The target is a bacterial RNase H type-1 domain-containing protein.

Target sequence: MKYVRVYTDGAIRPEKGVSGLAAVVRDESGQIRHWWSRRAGRMTCNEAEYAAVILALESLRPMQPQEVHVYSDSQVVVQQMRGLATARAPAMRQAQARLRALIVQFEQVTFHHVPREQNRLADALANEVLDGKRGFDG

Starting nanobody, numbered sequentially rather than by an antibody scheme: EVQLVESGGGVVQPGRSLRLSCAASGFTISDYLMHWVRQAPGKGLEWIGNINRDITTEYNPSLKSLVTISRDDSTNTLYLQMNSLRAEDTAIYYCARVSYETSFIDYWGKGTLVTVSS

Predicted complex (target, then binder):
Amino acid sequence: MKYVRVYTDGAIRPEKGVSGLAAVVRDESGQIRHWWSRRAGRMTCNEAEYAAVILALESLRPMQPQEVHVYSDSQVVVQQMRGLATARAPAMRQAQARLRALIVQFEQVTFHHVPREQNRLADALANEVLDGKRGFDG
Amino acid sequence: EVQLVESGGGVVQPGRSLRLSCAASGFTISDYLMHWVRQAPGKGLEWIGNINRDITTEYNPSLKSLVTISRDDSTNTLYLQMNSLRAEDTAIYYCARVSYETSFIDYWGKGTLVTVSS
Repeated sequence: MKYVRVYTDGAIRPEKGVSGLAAVVRDESGQIRHWWSRRAGRMTCNEAEYAAVILALESLRPMQPQEVHVYSDSQVVVQQMRGLATARAPAMRQAQARLRALIVQFEQVTFHHVPREQNRLADALANEVLDGKRGFDG
Repeated sequence: EVQLVESGGGVVQPGRSLRLSCAASGFTISDYLMHWVRQAPGKGLEWIGNINRDITTEYNPSLKSLVTISRDDSTNTLYLQMNSLRAEDTAIYYCARVSYETSFIDYWGKGTLVTVSS
């Protein structure tokens, strides 16, 4: 695929020290083409949102898309990636730096905010892996 | 007519330091998130780091101890200081501007070549 819209979400279960990460690819008609989910370790909510974007880009890299449009319901991620806000916490700065290193491997990556109610599948997949499942590719 | 012009490249011996410049015109450099990126011969692009509007910097973890990014707003110029240069630092170095509307790199410089060779 040359044009990719990827919807990401991160969820956490702090009492269990786990997080769930999800990415869903939709084409221009809104049809789901790919999806990934992974269970991960302890992190904050904002760290999980970044980790979900990293999962998305790592999973998309072998497909060599020309344009990647990342949709997140996290204003924190979108504003920070646009340069409109600054990450202060060390773990957030590390996640952002890793994401920046991935982005230059693509021809074009853009970030867009989406309301949570328009991100339901990514949210569901991220929460599904918190219930003990390892994660899936589709 | 946005333009980014890198300079300061050349042949340098291993272990030495080098400062690259990126002169910006057609926009105010302090209004944007700005990147340095490099490409070694036969390799893909490698992100070096950035400097944001509030002068906060961020670096590729593999390069963090070797580079410093700074900006001089009075001359509208971005800088990359590189220390302890190694043969693997041989690359074309680019500065780049980020669109705050989309986070896309909307302008690239033409690049300046750094060759680290004894």

All structures and binding changes here are computed predictions, unconfirmed by measurement.

Problem: Is binding predicted to be tighter or looser after the binder substitutions p.Arg53His/p.Glu101Asp?

Solution: Far looser. In the starting binder, Arg53 in CDR2 hydrogen-bonds to the backbone of target Gly83 and rests against target Leu84, while Glu101 in CDR3 bonds through its own backbone to target Arg82. The variant cannot be placed reliably. Histidine may lack arginine's reach, but neither substitution can be blamed alone.

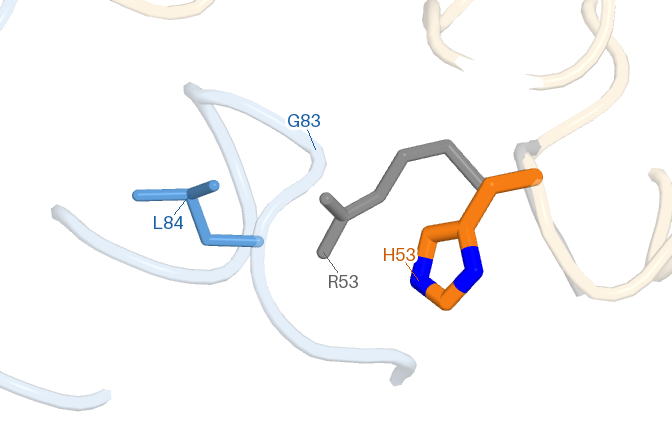
Close-up of p.Arg53His overlaid on the earlier pose, with the old side chain gray, the new one orange, and target Gly83 and Leu84 blue. In every panel, a dashed line is a polar contact in that particular model; the text goes by what most predictions agree on, which may be fewer bonds.

Problem: Can p.Tyr100Glu be regarded as beneficial for engaging the target?

Solution: No, it is predicted to be highly detrimental. Binder Tyr100 in CDR3 lies against target Leu84, and with glutamate the binding geometry becomes uncertain. A charged carboxylate is probably a poor replacement for an aromatic ring beside a hydrophobic leucine.

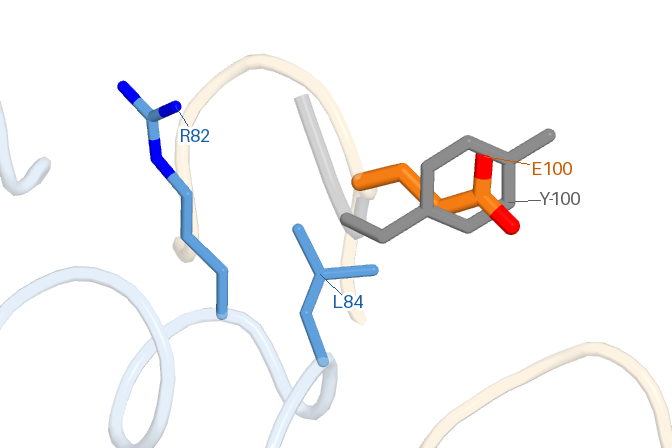
The p.Tyr100Glu variant laid onto the earlier pose, with target Arg82 and Leu84.

Problem: How does the p.Ser99Gly/p.Thr102Val variant bind compared with the best design so far?

Solution: It is expected to bind much more weakly. In CDR3, Ser99 only grazes target Arg82, whereas Thr102 sits against target Thr110 and shares a backbone hydrogen bond with target Phe111. No dependable arrangement emerges for the variant. Glycine may loosen the loop, and valine lacks threonine's hydroxyl, but their effects cannot be separated.

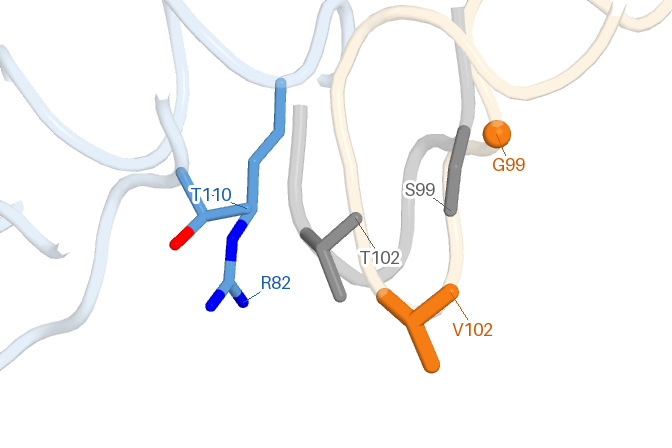
Substitutions p.Ser99Gly/p.Thr102Val superimposed on the earlier pose, near target Arg82 and Thr110.

Problem: Compared with the best design so far, does p.Glu101Asp/p.Phe104Leu improve binding?

Solution: No, predicted binding declines sharply. Beforehand, the backbone of binder Glu101 bonds to target Arg82, and binder Phe104 leans on target Gln108; afterward, the contacts are unclear. Both CDR3 side chains shrink, so lost reach or packing surface is plausible, though either substitution could be responsible.

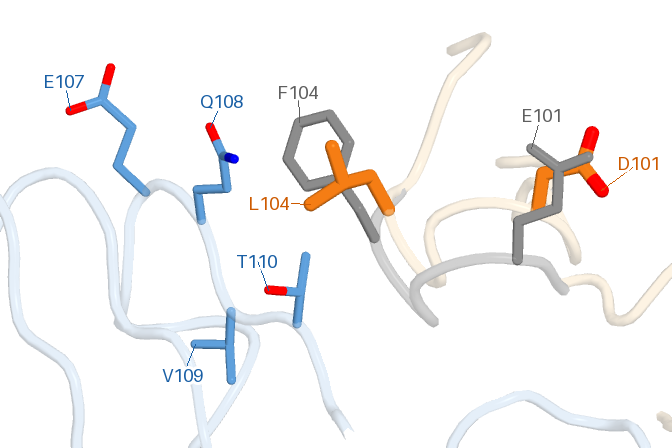
Substitutions p.Glu101Asp/p.Phe104Leu with target Glu107, Gln108, Val109 and Thr110.

Problem: Tighter or looser binding after p.Ser103Tyr?

Solution: Much looser, by prediction. Ser103 in CDR3 nestles against target Arg82 and hydrogen-bonds to the backbone of target Phe111. The tyrosine variant finds no convincing fit, which suggests there is too little room for a large ring.

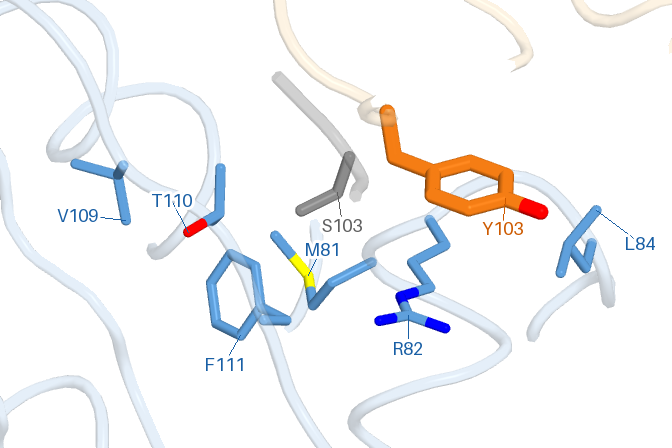
Substitution p.Ser103Tyr among target Met81, Arg82, Leu84 and Val109 through Phe111.

Problem: Can p.Asn50Trp be considered helpful for binding?

Solution: No, its computed effect is strongly harmful. Asn50 in CDR2 just brushes target Arg100. Tryptophan can stack against arginine, but this variant has no trustworthy placement, and the bulky indole may instead crowd the interface. The starting nanobody remains the best design so far.

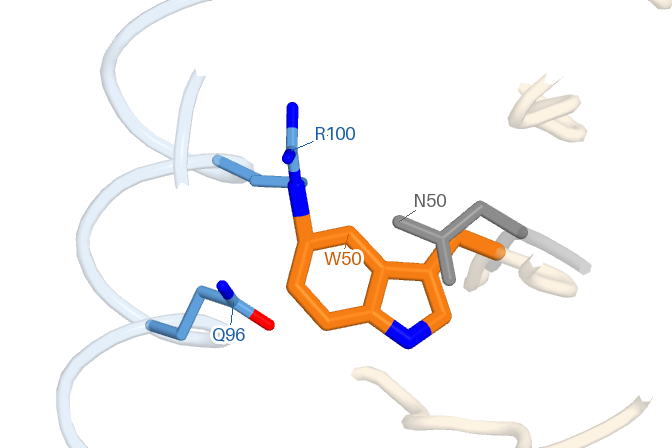
Substitution p.Asn50Trp beside target Gln96 and Arg100.

Problem: How does the p.Phe104Trp variant bind relative to the best design so far?

Solution: It is predicted to bind far more tightly, and Trp104 is carried forward. Phenylalanine at this CDR3 position rests on target Gln108, while tryptophan also reaches target Ile103, Glu107 and Val109. The broader ring probably helps by burying more surface where a target helix leads through a loop into a strand.

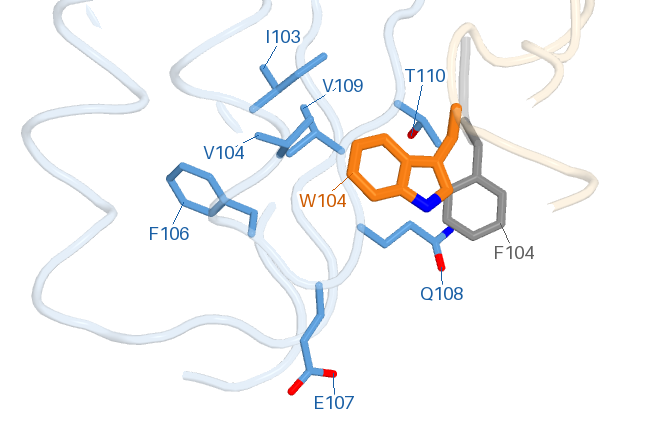
Substitution p.Phe104Trp with target Ile103, Val104 and Phe106 through Thr110.

Problem: Does adding p.Glu58Tyr to the Trp104 design improve binding?

Solution: No, modelled binding falls steeply. In the Trp104 design, Glu58 in CDR2 makes only glancing contact with target Arg93 and Ala97. The tyrosine variant cannot be positioned with confidence. Added bulk against the target helix, or loss of negative charge near its arginine, may be the cause.

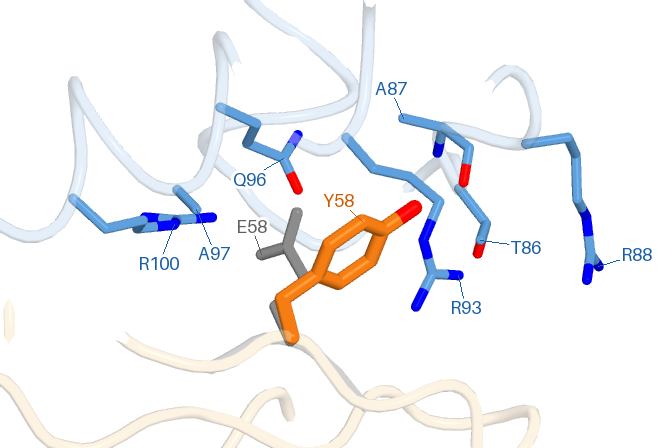
Substitution p.Glu58Tyr overlaid on the earlier pose, with target residues including Arg93, Gln96, Ala97 and Arg100.

Problem: Tighter or looser binding after p.Tyr100Asp?

Solution: The prediction is far looser. Binder Tyr100 packs against target Leu84, whereas aspartate scarcely reaches that leucine or target Arg82. Both acidic replacements fare badly here, suggesting that a nearby positive charge cannot make up for losing the ring's packing.

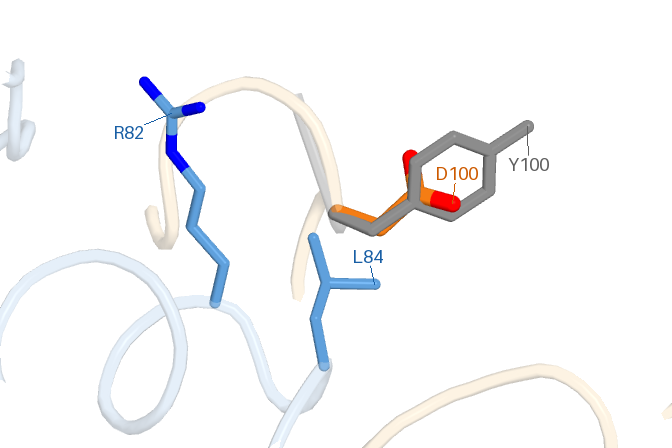
Substitution p.Tyr100Asp next to target Arg82 and Leu84.

Problem: Can p.Val98Gln be regarded as beneficial for target engagement?

Solution: No, it is predicted to be detrimental. Val98 in CDR3 lightly touches target Met81 and Arg82. Glutamine adds hydrogen bonds to the target's Met81 backbone and Arg100, and binder Tyr100 gains contact with target Gly83. However, binder Leu33 and Asn52 lose their packing against that glycine, and binder Asp54 loses its salt bridge to target Arg88. The new bonds apparently do not repay the disturbance elsewhere.

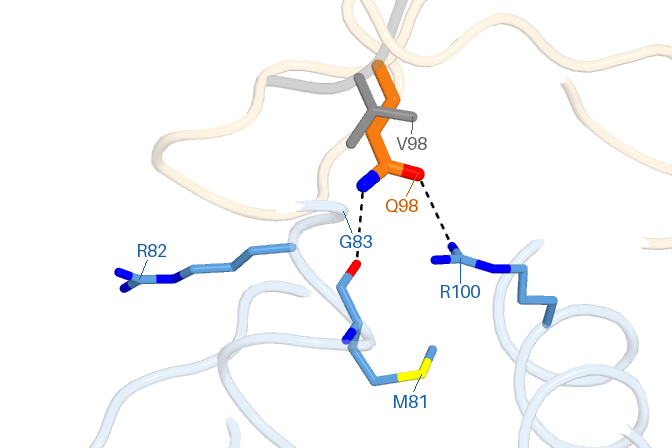
Substitution p.Val98Gln with target Met81, Arg82, Gly83 and Arg100.

Problem: How does p.Ile55Gly/p.Glu58Asp compare with the best design so far?

Solution: It is expected to bind more tightly, and both CDR2 substitutions join Trp104. Binder position 55 has no persistent target contact before or after. At position 58, glutamate only skims target Arg93 and Ala97, while aspartate forms a salt bridge with that arginine. The shorter acid may place its charge better, although glycine could also help by letting the loop adjust, so neither earns sole credit.

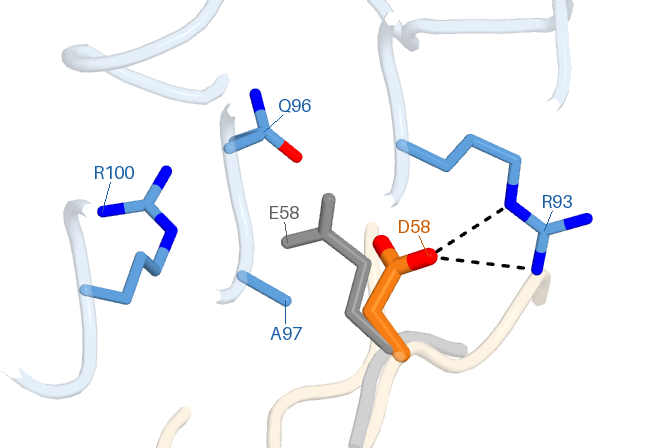
Substitution p.Glu58Asp beside target Arg93, Gln96, Ala97 and Arg100.

Problem: Against this updated design, does p.Tyr59His improve binding?

Solution: No, predicted binding is about on a par, and Tyr59 stays. Either ring at this CDR2 position makes only faint contact with target Ala97, so there is presumably little to gain or lose.

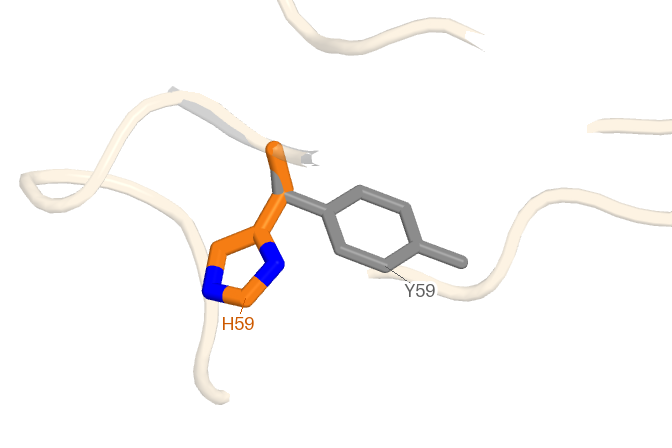
Substitution p.Tyr59His, with no target residue close enough to draw.

Problem: Tighter or looser binding after p.Ser103Gly?

Solution: Tighter, as computed, so Gly103 is kept. In the preceding design, binder Ser103 presses against target Met81, Arg82 and Phe111 and hydrogen-bonds to the Phe111 backbone. Glycine merely grazes those residues and target Val109, so the contacts do not explain the gain. It may relieve crowding or backbone strain in CDR3, which would also fit tyrosine's poor result here.

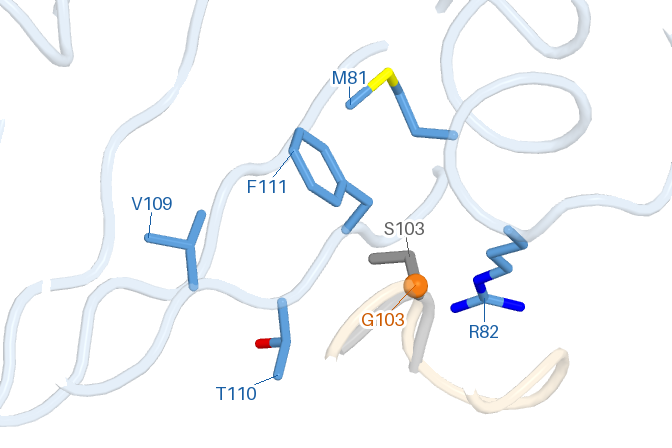
Substitution p.Ser103Gly with target Met81, Arg82 and Val109 through Phe111.

Problem: Can p.Asp54Tyr be counted as beneficial for binding?

Solution: No, it is predicted to be very damaging. Asp54 in CDR2 hydrogen-bonds to target Thr86 and forms a salt bridge with target Arg88. With tyrosine, the complex has no reliable geometry. This polar target loop probably suits a compact acid better than a large neutral ring.

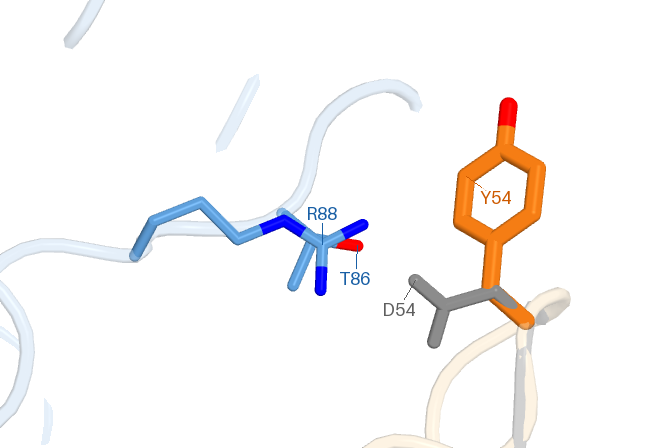
Substitution p.Asp54Tyr laid onto the earlier pose, beside target Thr86 and Arg88.

Problem: How does the p.Val98Glu/p.Tyr100Thr variant bind compared with the best design so far?

Solution: It is modelled as binding far more weakly and is set aside. Binder Val98 sits at the fringe of target Met81 and Arg82, and binder Tyr100 covers target Leu84; where their replacements lie is uncertain. Burying a charge or removing the ring could each hurt, consistent with the other substitutions at these CDR3 positions, but their shares are unknown.

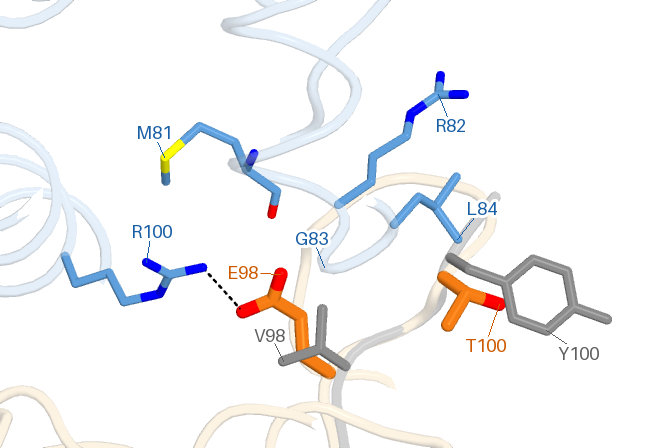
Substitutions p.Val98Glu/p.Tyr100Thr with target Met81 through Leu84 and Arg100.

The best design overall carries p.Ile55Gly/p.Glu58Asp/p.Ser103Gly/p.Phe104Trp. It is predicted to bind far better than the starting nanobody, with a confidently modelled interface.

Final sequence: EVQLVESGGGVVQPGRSLRLSCAASGFTISDYLMHWVRQAPGKGLEWIGNINRDGTTDYNPSLKSLVTISRDDSTNTLYLQMNSLRAEDTAIYYCARVSYETGWIDYWGKGTLVTVSS

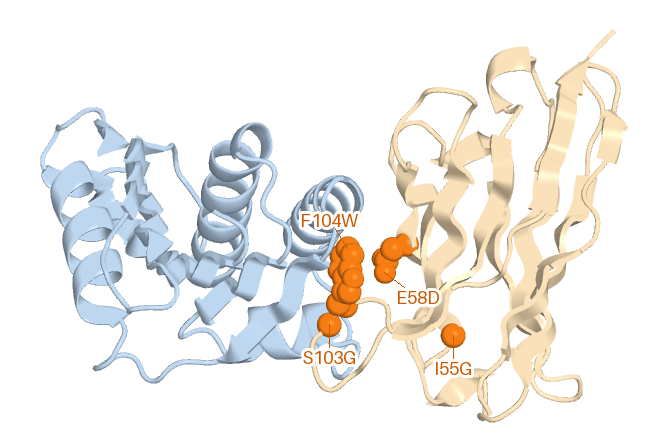
The whole final complex, with the target pale blue, the binder pale orange, and side chains that differ from the start as orange spheres.

Against this target, the predictions favor aromatic packing from CDR3: tryptophan at binder position 104 over target Ile103 and Glu107 through Val109, and tyrosine at 100 against target Leu84. Between them, binder Glu101 and Thr102 make backbone hydrogen bonds to target Arg82 and Phe111, and position 103 does best with glycine among the residues tried.

In CDR2, the predictions favor short acids at 54 and 58, facing target Arg88 and Arg93, although Asp58 is assessed only alongside Gly55. Binder Arg53 bonds to the backbone of target Gly83 and Leu84, binder Asn50 bonds to target Arg100, and framework Trp47 lies along the target helix from Ala97 to Val104.

The predictions argue against bulky aromatics at binder positions 50, 54, 58 and 103, acids in place of Tyr100, and longer polar side chains at 98, where new hydrogen bonds can come at the expense of existing contacts.